# Tuning a helical minibinder for a Campylobacterales chemotaxis protein

The target is a chemotaxis protein from Campylobacterales, or possibly one domain of it. Its binding site runs along helices that mix hydrophobic side chains with polar and charged ones, and the binder is a 94-residue protein with three helices.

Target sequence: MKYEELIKELCDVIKESETNASKIYEDFEYLQESIESMSISLREKEKLTDKISNSLGLLQHQDLHRQKIERVVNFVCEKNHIDKSQYNLASSAKNIDNTEDNMSEEELEALIKQMQG

Starting binder: DEEDDEDEAEFARLERKYFRIVKSIEDDDDDDVPEDLNQVIELLEYGMEPLEFMAEVASEVGGGRAKEFAEFLEDQQKKLKKLVKKIRKVIEEQ

Backbone model:
């Protein structure tokens, strides 16, 4: 019973993290435009842009962690005889190891360079 | 201008923390639910870091939309912290 509540919350967080990533990318573009318009030195603009870029790199790692969190959730459900079908989890099917990323490191680097140019 | 070096060092430290977490998951113990849940805690806590950094930038930029974004990021961190507390309670009750 208590595990079922926890599993539901973990699943909700996983779903929200996907939506949050999209919102973060949208507002990131807004921040870039705002930084370009700020009355600050080029060096300060580069510092702010670098923080955003590095943060996006860390966010990319979190996506891979999401898949591993789902594996742990599935294991806990199995050990405690919890019916995981009601949580709409991503299956532990073939695609877990085939996920390259939501945005490849190369795509992220290209986006970062466009923002710096 | 040493601030850039400090940020880079922090991001490098966080990347090493990431690989340490991954290694601990690869050494998985299938019969130990509390350890599995501790690994989930570490992943959730790691996931808060990019949110914090982006919120810092949004606060420095300022303005209505950037402020709303910073508040959104801070709210997400609060949700994750609450979840971590619940997971810890479950572990303690085992």
């Amino acid at each position: 019973m208590k595990y079922e509540e926890l599993i539901k919350e973990l699943c909700d967080v996983i779903k929200e993290s996907e939506t949050n990533a999209s919102k973060i990318y949208e507002d990131f573009e807004y921040l870039q435009e705002s930084i370009e318009s700020m009355s600050i030195s080029l060096r300060e603009k580069e510092k702010l842009t670098d923080k955003i870029s590095n943060s996006l790199g860390l966010l990319q790692h979190q996506d891979l962690h999401r898949q591993k969190i789902e594996r742990v959730v599935n294991f806990v459900c199995e050990k405690n005889h919890i019916d995981k079908s009601q949580y709409n989890l991503a299956s532990s099917a073939k695609n877990i190891d085939n996920t390259e990323d939501n945005m490849s490191e190369e795509e992220l680097e290209a986006l970062i360079k466009q923002m710096q140019g | 201008d040493e601030e850039d070096d400090e940020d880079e060092a922090e991001f490098a430290r966080l990347e090493r923390k990431y690989f340490r977490i991954v290694k601990s998951i690869e050494d998985d113990d299938d019969d130990d639910v509390p350890e599995d849940l501790n690994q989930v805690i570490e992943l959730l806590e790691y996931g808060m870091e990019p949110l914090e950094f982006m919120a810092e930038v949004a606060s420095e930029v300022g303005g209505g939309r950037a402020k709303e974004f910073a508040e959104f990021l801070e709210d997400q961190q609060k949700k994750l912290k609450k979840l971590v507390k619940k997971i810890r309670k479950v572990i303690e009750e085992q």

The structures and binding effects here all come from prediction, and none has been measured. Each design makes its substitutions in the parent, the best binder so far, and is compared with it.

## Tyr46→His and Phe53→Tyr

Problem: On the binder's second helix, Tyr46 rests against target His61 and His65, and Phe53 against target Leu58. What do Tyr46→His and Phe53→Tyr do?

Solution: The design is predicted to bind better and becomes the parent. His46 keeps the contact with target His65. Tyr53 stays on target Leu58, reaches Ser55 and hydrogen-bonds to Asn54. A ring with a hydroxyl plausibly suits this partly polar patch, though either substitution could be responsible.

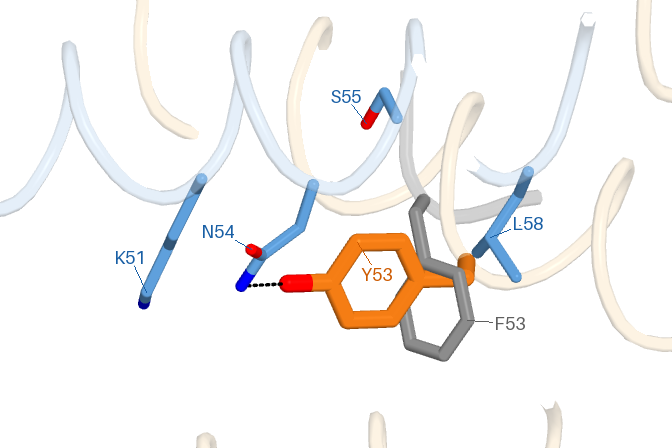
Phe53→Tyr near target Asn54, Ser55 and Leu58, with the old side chain gray, the new one orange and target residues blue. Here and below, any dashes link polar atoms that lie close in one sampled model; the text goes by what most predictions agree on, which may be fewer bonds.

## Asp4→Tyr, Asp31→Phe, Met54→Ile and Glu60→Asp

Problem: Binder Asp4 touches target Lys47, and loop residue Asp31 touches target Phe75 and Lys79. Binder Met54 nestles among target Phe28, Ser55, Leu58 and Leu59, while binder Glu60 pairs with target Lys51. How do these four substitutions fare?

Solution: Predicted binding is worse. Tyr4 gains a hydrogen bond to target Asp50, but Phe31 loses target Lys79, Ile54 loses Leu58 and Asp60 loses its salt bridge. Branched isoleucine may fit less well than flexible methionine, although no single cause is isolated.

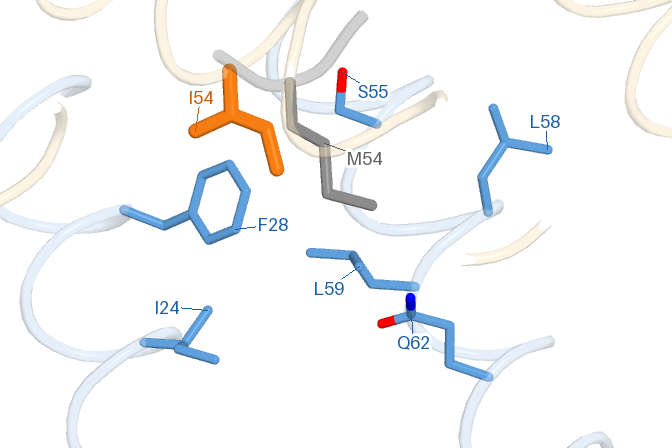
Met54→Ile with target Phe28, Ser55, Leu58 and Leu59.

## Ala66→Val and Gln94→Met

Problem: Ala66, on the binder's third helix, grazes target Leu31, and the binder's terminal Gln94 hydrogen-bonds to target Tyr3. What happens with valine and methionine here?

Solution: The design is predicted to bind far worse. Val66 meets target Tyr30 and Leu31, and Met94 touches Tyr3 without the hydrogen bond. Binder Tyr53 also loses target Asn54 and Leu58, so the added bulk at 66 may be nudging the helices out of place.

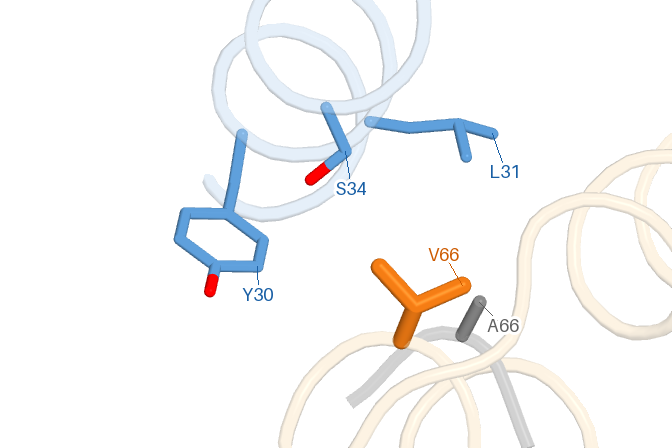
Ala66→Val beside target Tyr30, Leu31 and Ser34.

## Asp4→Glu and Phe69→Leu

Problem: Binder Asp4 touches target Lys47, and binder Phe69 covers target Ile24, Asp27, Phe28 and Leu31. How do glutamate and leucine compare?

Solution: Predicted binding is about the same, and the parent stays. Glu4 preserves the charge and the contact. Leu69 gives up only target Leu31, which binder Ala66 picks up, so an aromatic ring seems dispensable here.

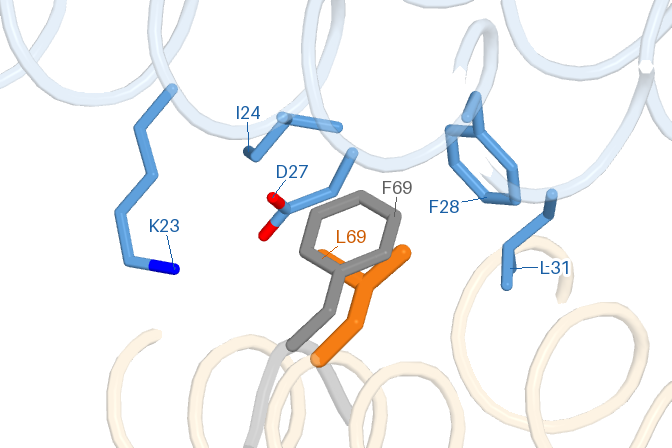
Phe69→Leu among target Ile24, Asp27, Phe28 and Leu31.

## Val22→Ala and Val57→Lys

Problem: Val22, on the binder's first helix, only brushes target Lys68, while Val57, on the second, lies against target Lys51. What follows from Val22→Ala and Val57→Lys?

Solution: The design is predicted to bind far worse, and the binder cannot be placed reliably on the target. A long, positive side chain beside target Lys51 is a reasonable suspect, but there are no trustworthy contacts to confirm it.

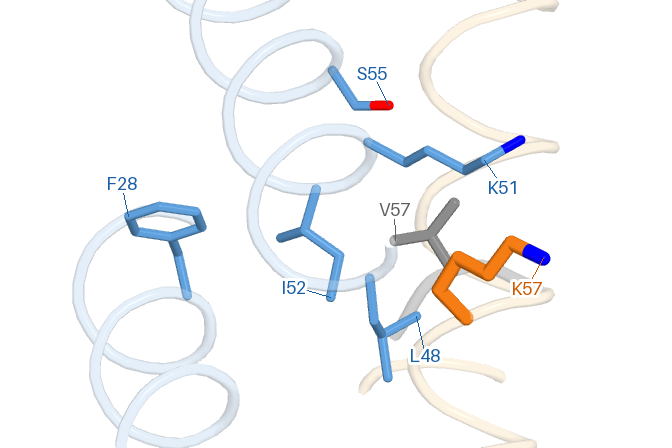
Val57→Lys with target Leu48, Lys51, Ile52 and Ser55.

## Glu15→Asp and Val57→Ile

Problem: Binder Glu15 hydrogen-bonds to target His61, and binder Val57 leans on target Lys51. What comes of shortening the first to aspartate and enlarging the second to isoleucine?

Solution: Binding is predicted to be worse. Asp15 keeps its hydrogen bond and Ile57 adds target Ile52, but nearby binder Tyr53 lets go of target Asn54. Taken with the lysine result, this suggests limited room at 57.

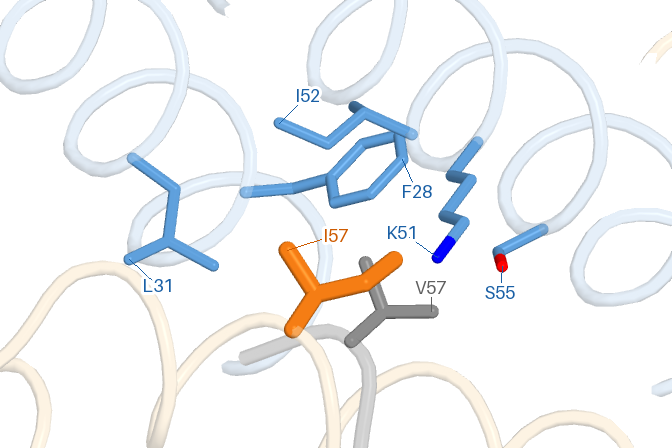
Val57→Ile near target Phe28, Lys51, Ile52 and Ser55.

## Asp1→Gly and Tyr18→Ala

Problem: Binder Asp1 forms a salt bridge with target Arg43, and binder Tyr18 spreads over target His61, Leu64 and His65. What if both are cut back?

Solution: Predicted binding hardly changes, and the parent is kept. Gly1 has no lasting contact, and Ala18 just skims target His65. Neither original side chain appears essential. Binder Tyr53 loses its hydrogen bond here too, so that loss alone is unlikely to explain the earlier setbacks.

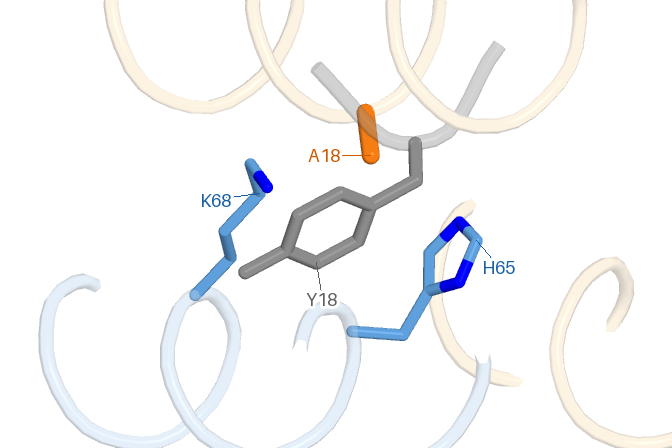
Tyr18→Ala near target His65 and Lys68, with the old binder laid onto the new pose.

## Gly47→Met and Glu60→Ala

Problem: On the binder's second helix, Gly47 makes a backbone hydrogen bond to target Gln62, and Glu60 a salt bridge to target Lys51. What do methionine and alanine bring?

Solution: This design is predicted to bind better and is the new parent. Met47 keeps the backbone bond and adds contact with target His65, while Ala60 gives up the salt bridge. The pose shifts, moving binder Phe11 onto target Lys47 and Leu48. Methionine may fill space that glycine left empty, and both new residues generally favor helices.

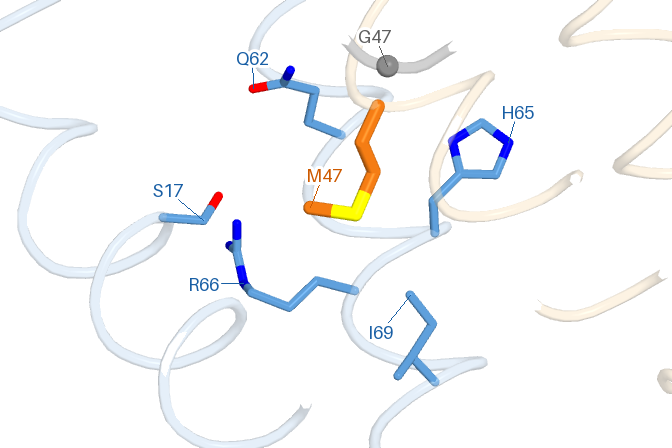
Gly47→Met beside target Gln62, His65, Arg66 and Ile69.

## Tyr18→Gln and Phe69→Lys

Problem: Binder Tyr18 now touches target Asn54 and Leu58, while binder Phe69 still covers target Ile24, Asp27, Phe28 and Leu31. How do glutamine and lysine do?

Solution: They are predicted to bind worse. The pose moves again, with Gln18 against target Leu58, His61 and His65. Lys69 forms a salt bridge with target Asp27 but abandons Ile24, Phe28 and Leu31. Since position 18 earlier tolerated alanine, the lost hydrophobic cover at 69 is the likelier cause.

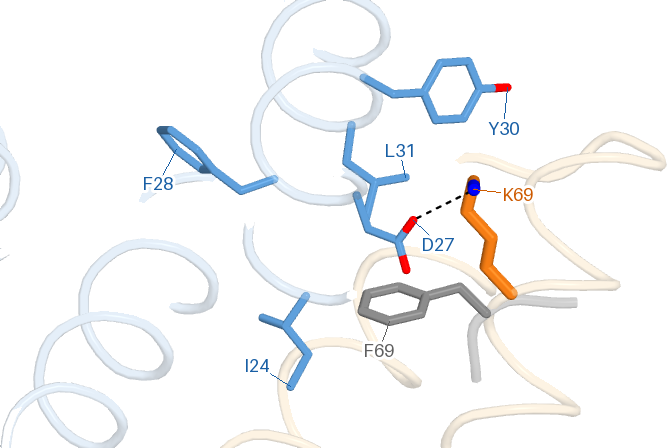
Phe69→Lys with target Ile24, Asp27, Phe28, Tyr30 and Leu31.

## Ile25→Leu, Pro50→Ser, Lys86→Leu and Gln94→Ser

Problem: Binder Ile25 touches target His61 and His65, and binder Pro50 touches target Leu58 and Gln62. Binder Lys86 pairs with target Glu9, and binder Gln94 now has no stable partner. What do these four substitutions do together?

Solution: Predicted binding is better, so all four are carried forward. In a shifted pose, Leu25 meets target Lys68, Ser50 stays on Leu58 and Ser94 grazes Tyr3. Leu86 trades the salt bridge for contact with target Leu6, while binder Asp1 and Asp4 pair with target Lys47. The added hydrophobic contact may help, as may removing a proline from a helix.

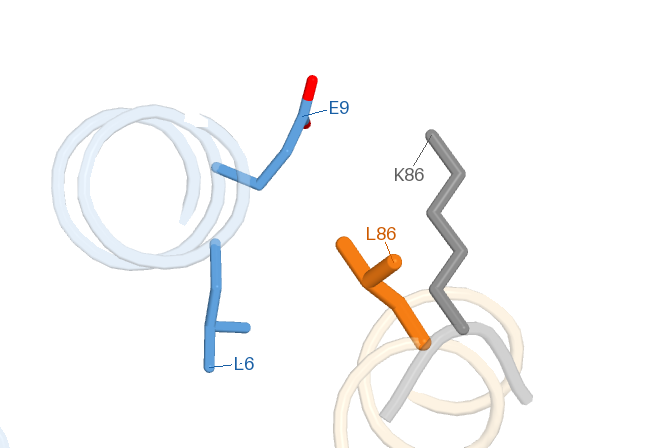
Lys86→Leu next to target Leu6 and Glu9.

## Leu43→Tyr and Ser94→Trp

Problem: Leu43, on the binder's second helix, sits against target His65, Lys68 and Ile69, and binder Ser94 is just within reach of target Tyr3. What effect do aromatic replacements have?

Solution: The design is predicted to bind worse. Tyr43 keeps the same neighbors, and Trp94 settles on target Tyr3 as binder Val33 loses it. The tryptophan may simply displace an existing contact, but the cause is unclear.

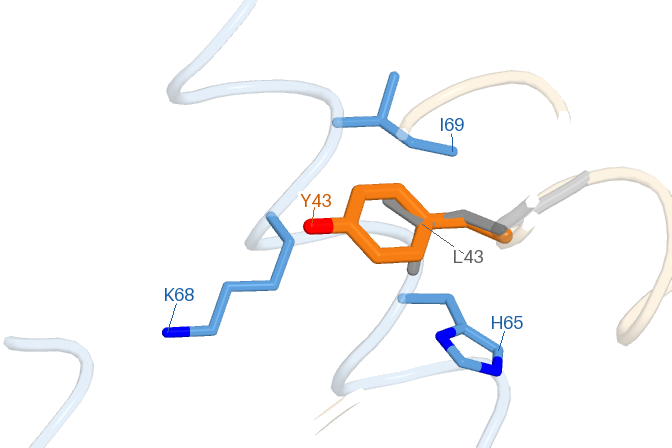
Leu43→Tyr against target His65, Lys68 and Ile69.

## Asp31→Leu and Ala58→Asp

Problem: Binder Asp31 makes slight contact with target Phe75, as does binder Ala58 with target Leu31. What happens when the first loses a charge and the second gains one?

Solution: Binding is predicted to be far worse. Binder Leu31 reaches target Phe75, but Asp58 lands against target Leu31 and close to the like charge of Asp27. Repulsion and the cost of burying a carboxylate probably contribute.

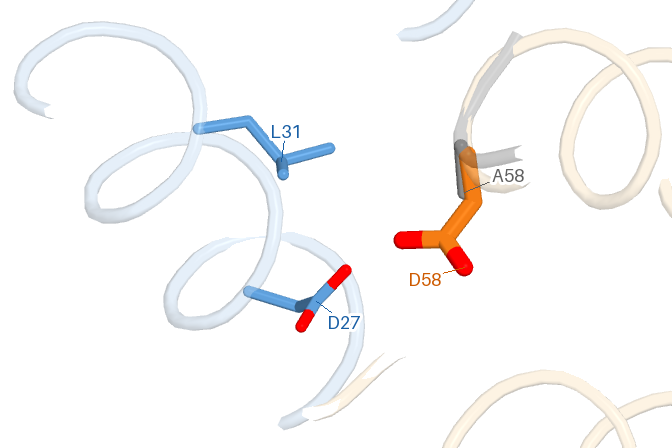
Ala58→Asp near target Asp27 and Leu31.

## Asp4→Glu, Asp32→Ala, Ala58→Val and Val90→Phe

Problem: Binder Asp4 pairs with target Lys47, and binder Asp32 has no consistent partner. Binder Ala58 skims target Leu31, and binder Val90 touches target Tyr3 and Leu6. How does this set compare?

Solution: Predicted binding is essentially unchanged, so the parent stays. Glu4 keeps the salt bridge, Ala32 remains unengaged and Phe90 keeps valine's partners. Val58 fits against target Phe28 and Leu31, suggesting that aspartate's trouble there was charge rather than size.

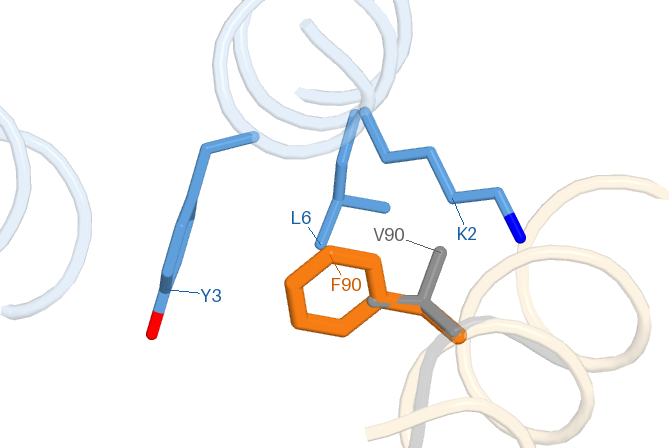
Val90→Phe beside target Lys2, Tyr3 and Leu6.

## Asp36→Phe, Tyr53→Trp, Phe72→Trp and Ile87→Phe

Problem: Binder Asp36 touches target Val72 and Phe75, and binder Tyr53 hydrogen-bonds to target Asn54. Binder Phe72 covers target Asn20, Lys23 and Ile24, and binder Ile87 meets target Leu6. What do larger side chains do at all four?

Solution: They are predicted to bind worse. Phe36 and Trp72 keep the old partners, Trp53 moves its hydrogen bond to target Ser55, and Phe87 adds Leu10. However, binder Val40, Leu43 and Leu44 all lose target Ile69, as though the combined bulk props the helices apart.

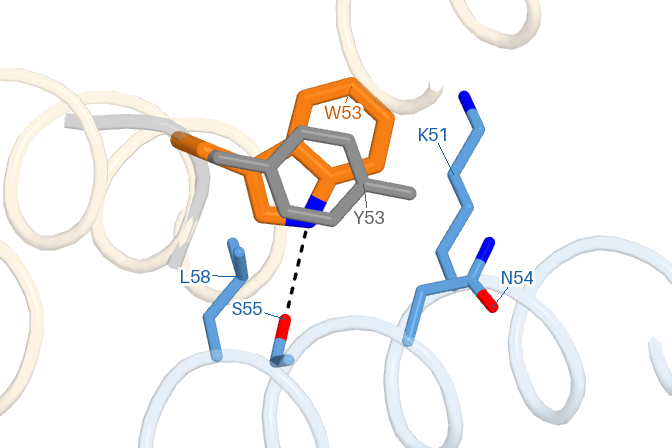
Tyr53→Trp with target Asn54, Ser55 and Leu58.

## Asp4→Phe, Leu43→His, Met47→Asn and Phe69→Met

Problem: Binder Asp4 pairs with target Lys47, and binder Leu43 touches target His65, Lys68 and Ile69. Binder Met47 engages target Gln62 and His65, and binder Phe69 covers the patch around target Ile24. How do their replacements fare?

Solution: Predicted binding is worse. His43 gains a hydrogen bond to target His65, but Phe4 loses the salt bridge, Asn47 loses target Gln62 and Met69 loses Ile24. Any of these losses could outweigh the new bond.

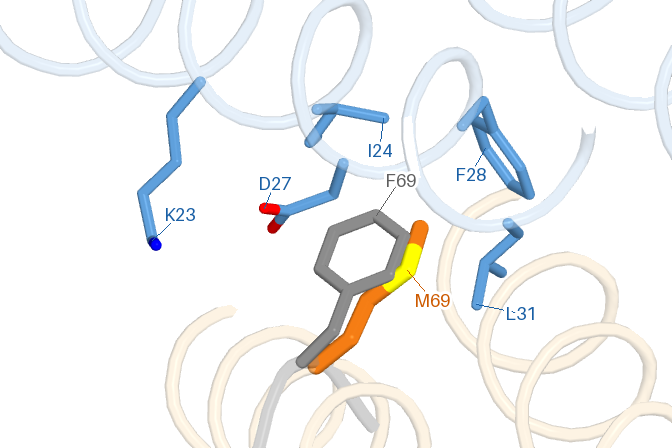
Phe69→Met among target Ile24, Asp27, Phe28 and Leu31.

## Val40→Thr, Leu44→Ile, Arg65→Met and Val90→Asn

Problem: Binder Val40 and Leu44 touch target Ile69, and Val40 also reaches target Val72. Binder Arg65 pairs with target Asp27 and rests on Tyr30, while binder Val90 meets target Tyr3 and Leu6. What changes with these four substitutions?

Solution: The design is predicted to bind about as well, and the parent is retained. Thr40 loses target Val72, Ile44 loosens on Ile69 and Met65 keeps only Tyr30. Asn90 holds its neighbors and hydrogen-bonds to the backbone of target Lys2. These positions seem tolerant, though gains and losses may cancel.

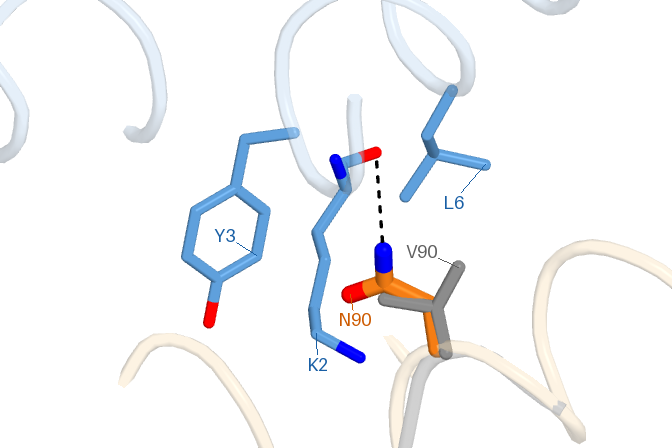
Val90→Asn near target Lys2, Tyr3 and Leu6.

## The final design

The best design carries Ile25→Leu, Tyr46→His, Gly47→Met, Pro50→Ser, Phe53→Tyr, Glu60→Ala, Lys86→Leu and Gln94→Ser. It is predicted to bind far better than the starting binder, with a confidently modelled interface.

Final binder: DEEDDEDEAEFARLERKYFRIVKSLEDDDDDDVPEDLNQVIELLEHMMESLEYMAEVASAVGGGRAKEFAEFLEDQQKKLKKLVKLIRKVIEES

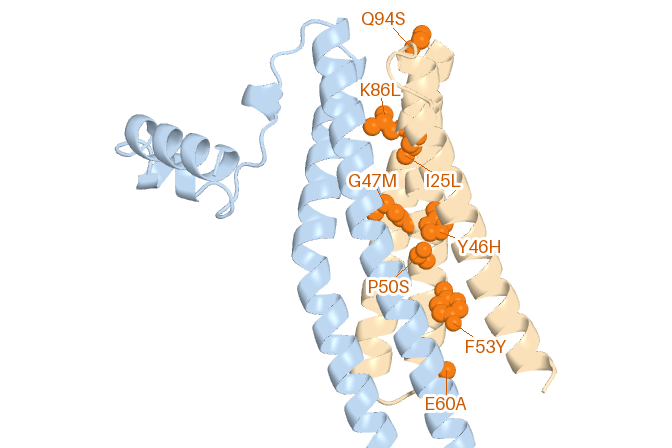
The final complex, with the target pale blue, the binder pale orange and the side chains that differ from the start as orange spheres.

## What this target wants

Every design changed several residues, so single-position preferences remain inferences. The predictions favor moderately sized hydrophobic side chains along the binder's second and third helices. Binder Val40, Leu43 and Leu44 surround target Ile69, binder Met54 reaches target Phe28 and Leu59, and binder Leu83, Leu86 and Ile87 cover target Leu6, Leu10 and Val13. Binder position 69 suits phenylalanine or leucine over target Ile24 and Phe28.

Where the site is more polar, the favored binder residues are His46 at target His65, Met47 at Gln62 and Tyr53 at Asn54, with an acid at position 4 facing target Lys47. Salt bridges from binder positions 60 and 86 appear expendable.

The predictions argue against charge at binder positions 57, 58 and 69, against enlarging Val57 or Ala66, and against adding several bulky rings at once. They also lean against large hydrophobic residues at binder positions 31 and 94, and against rings at 43.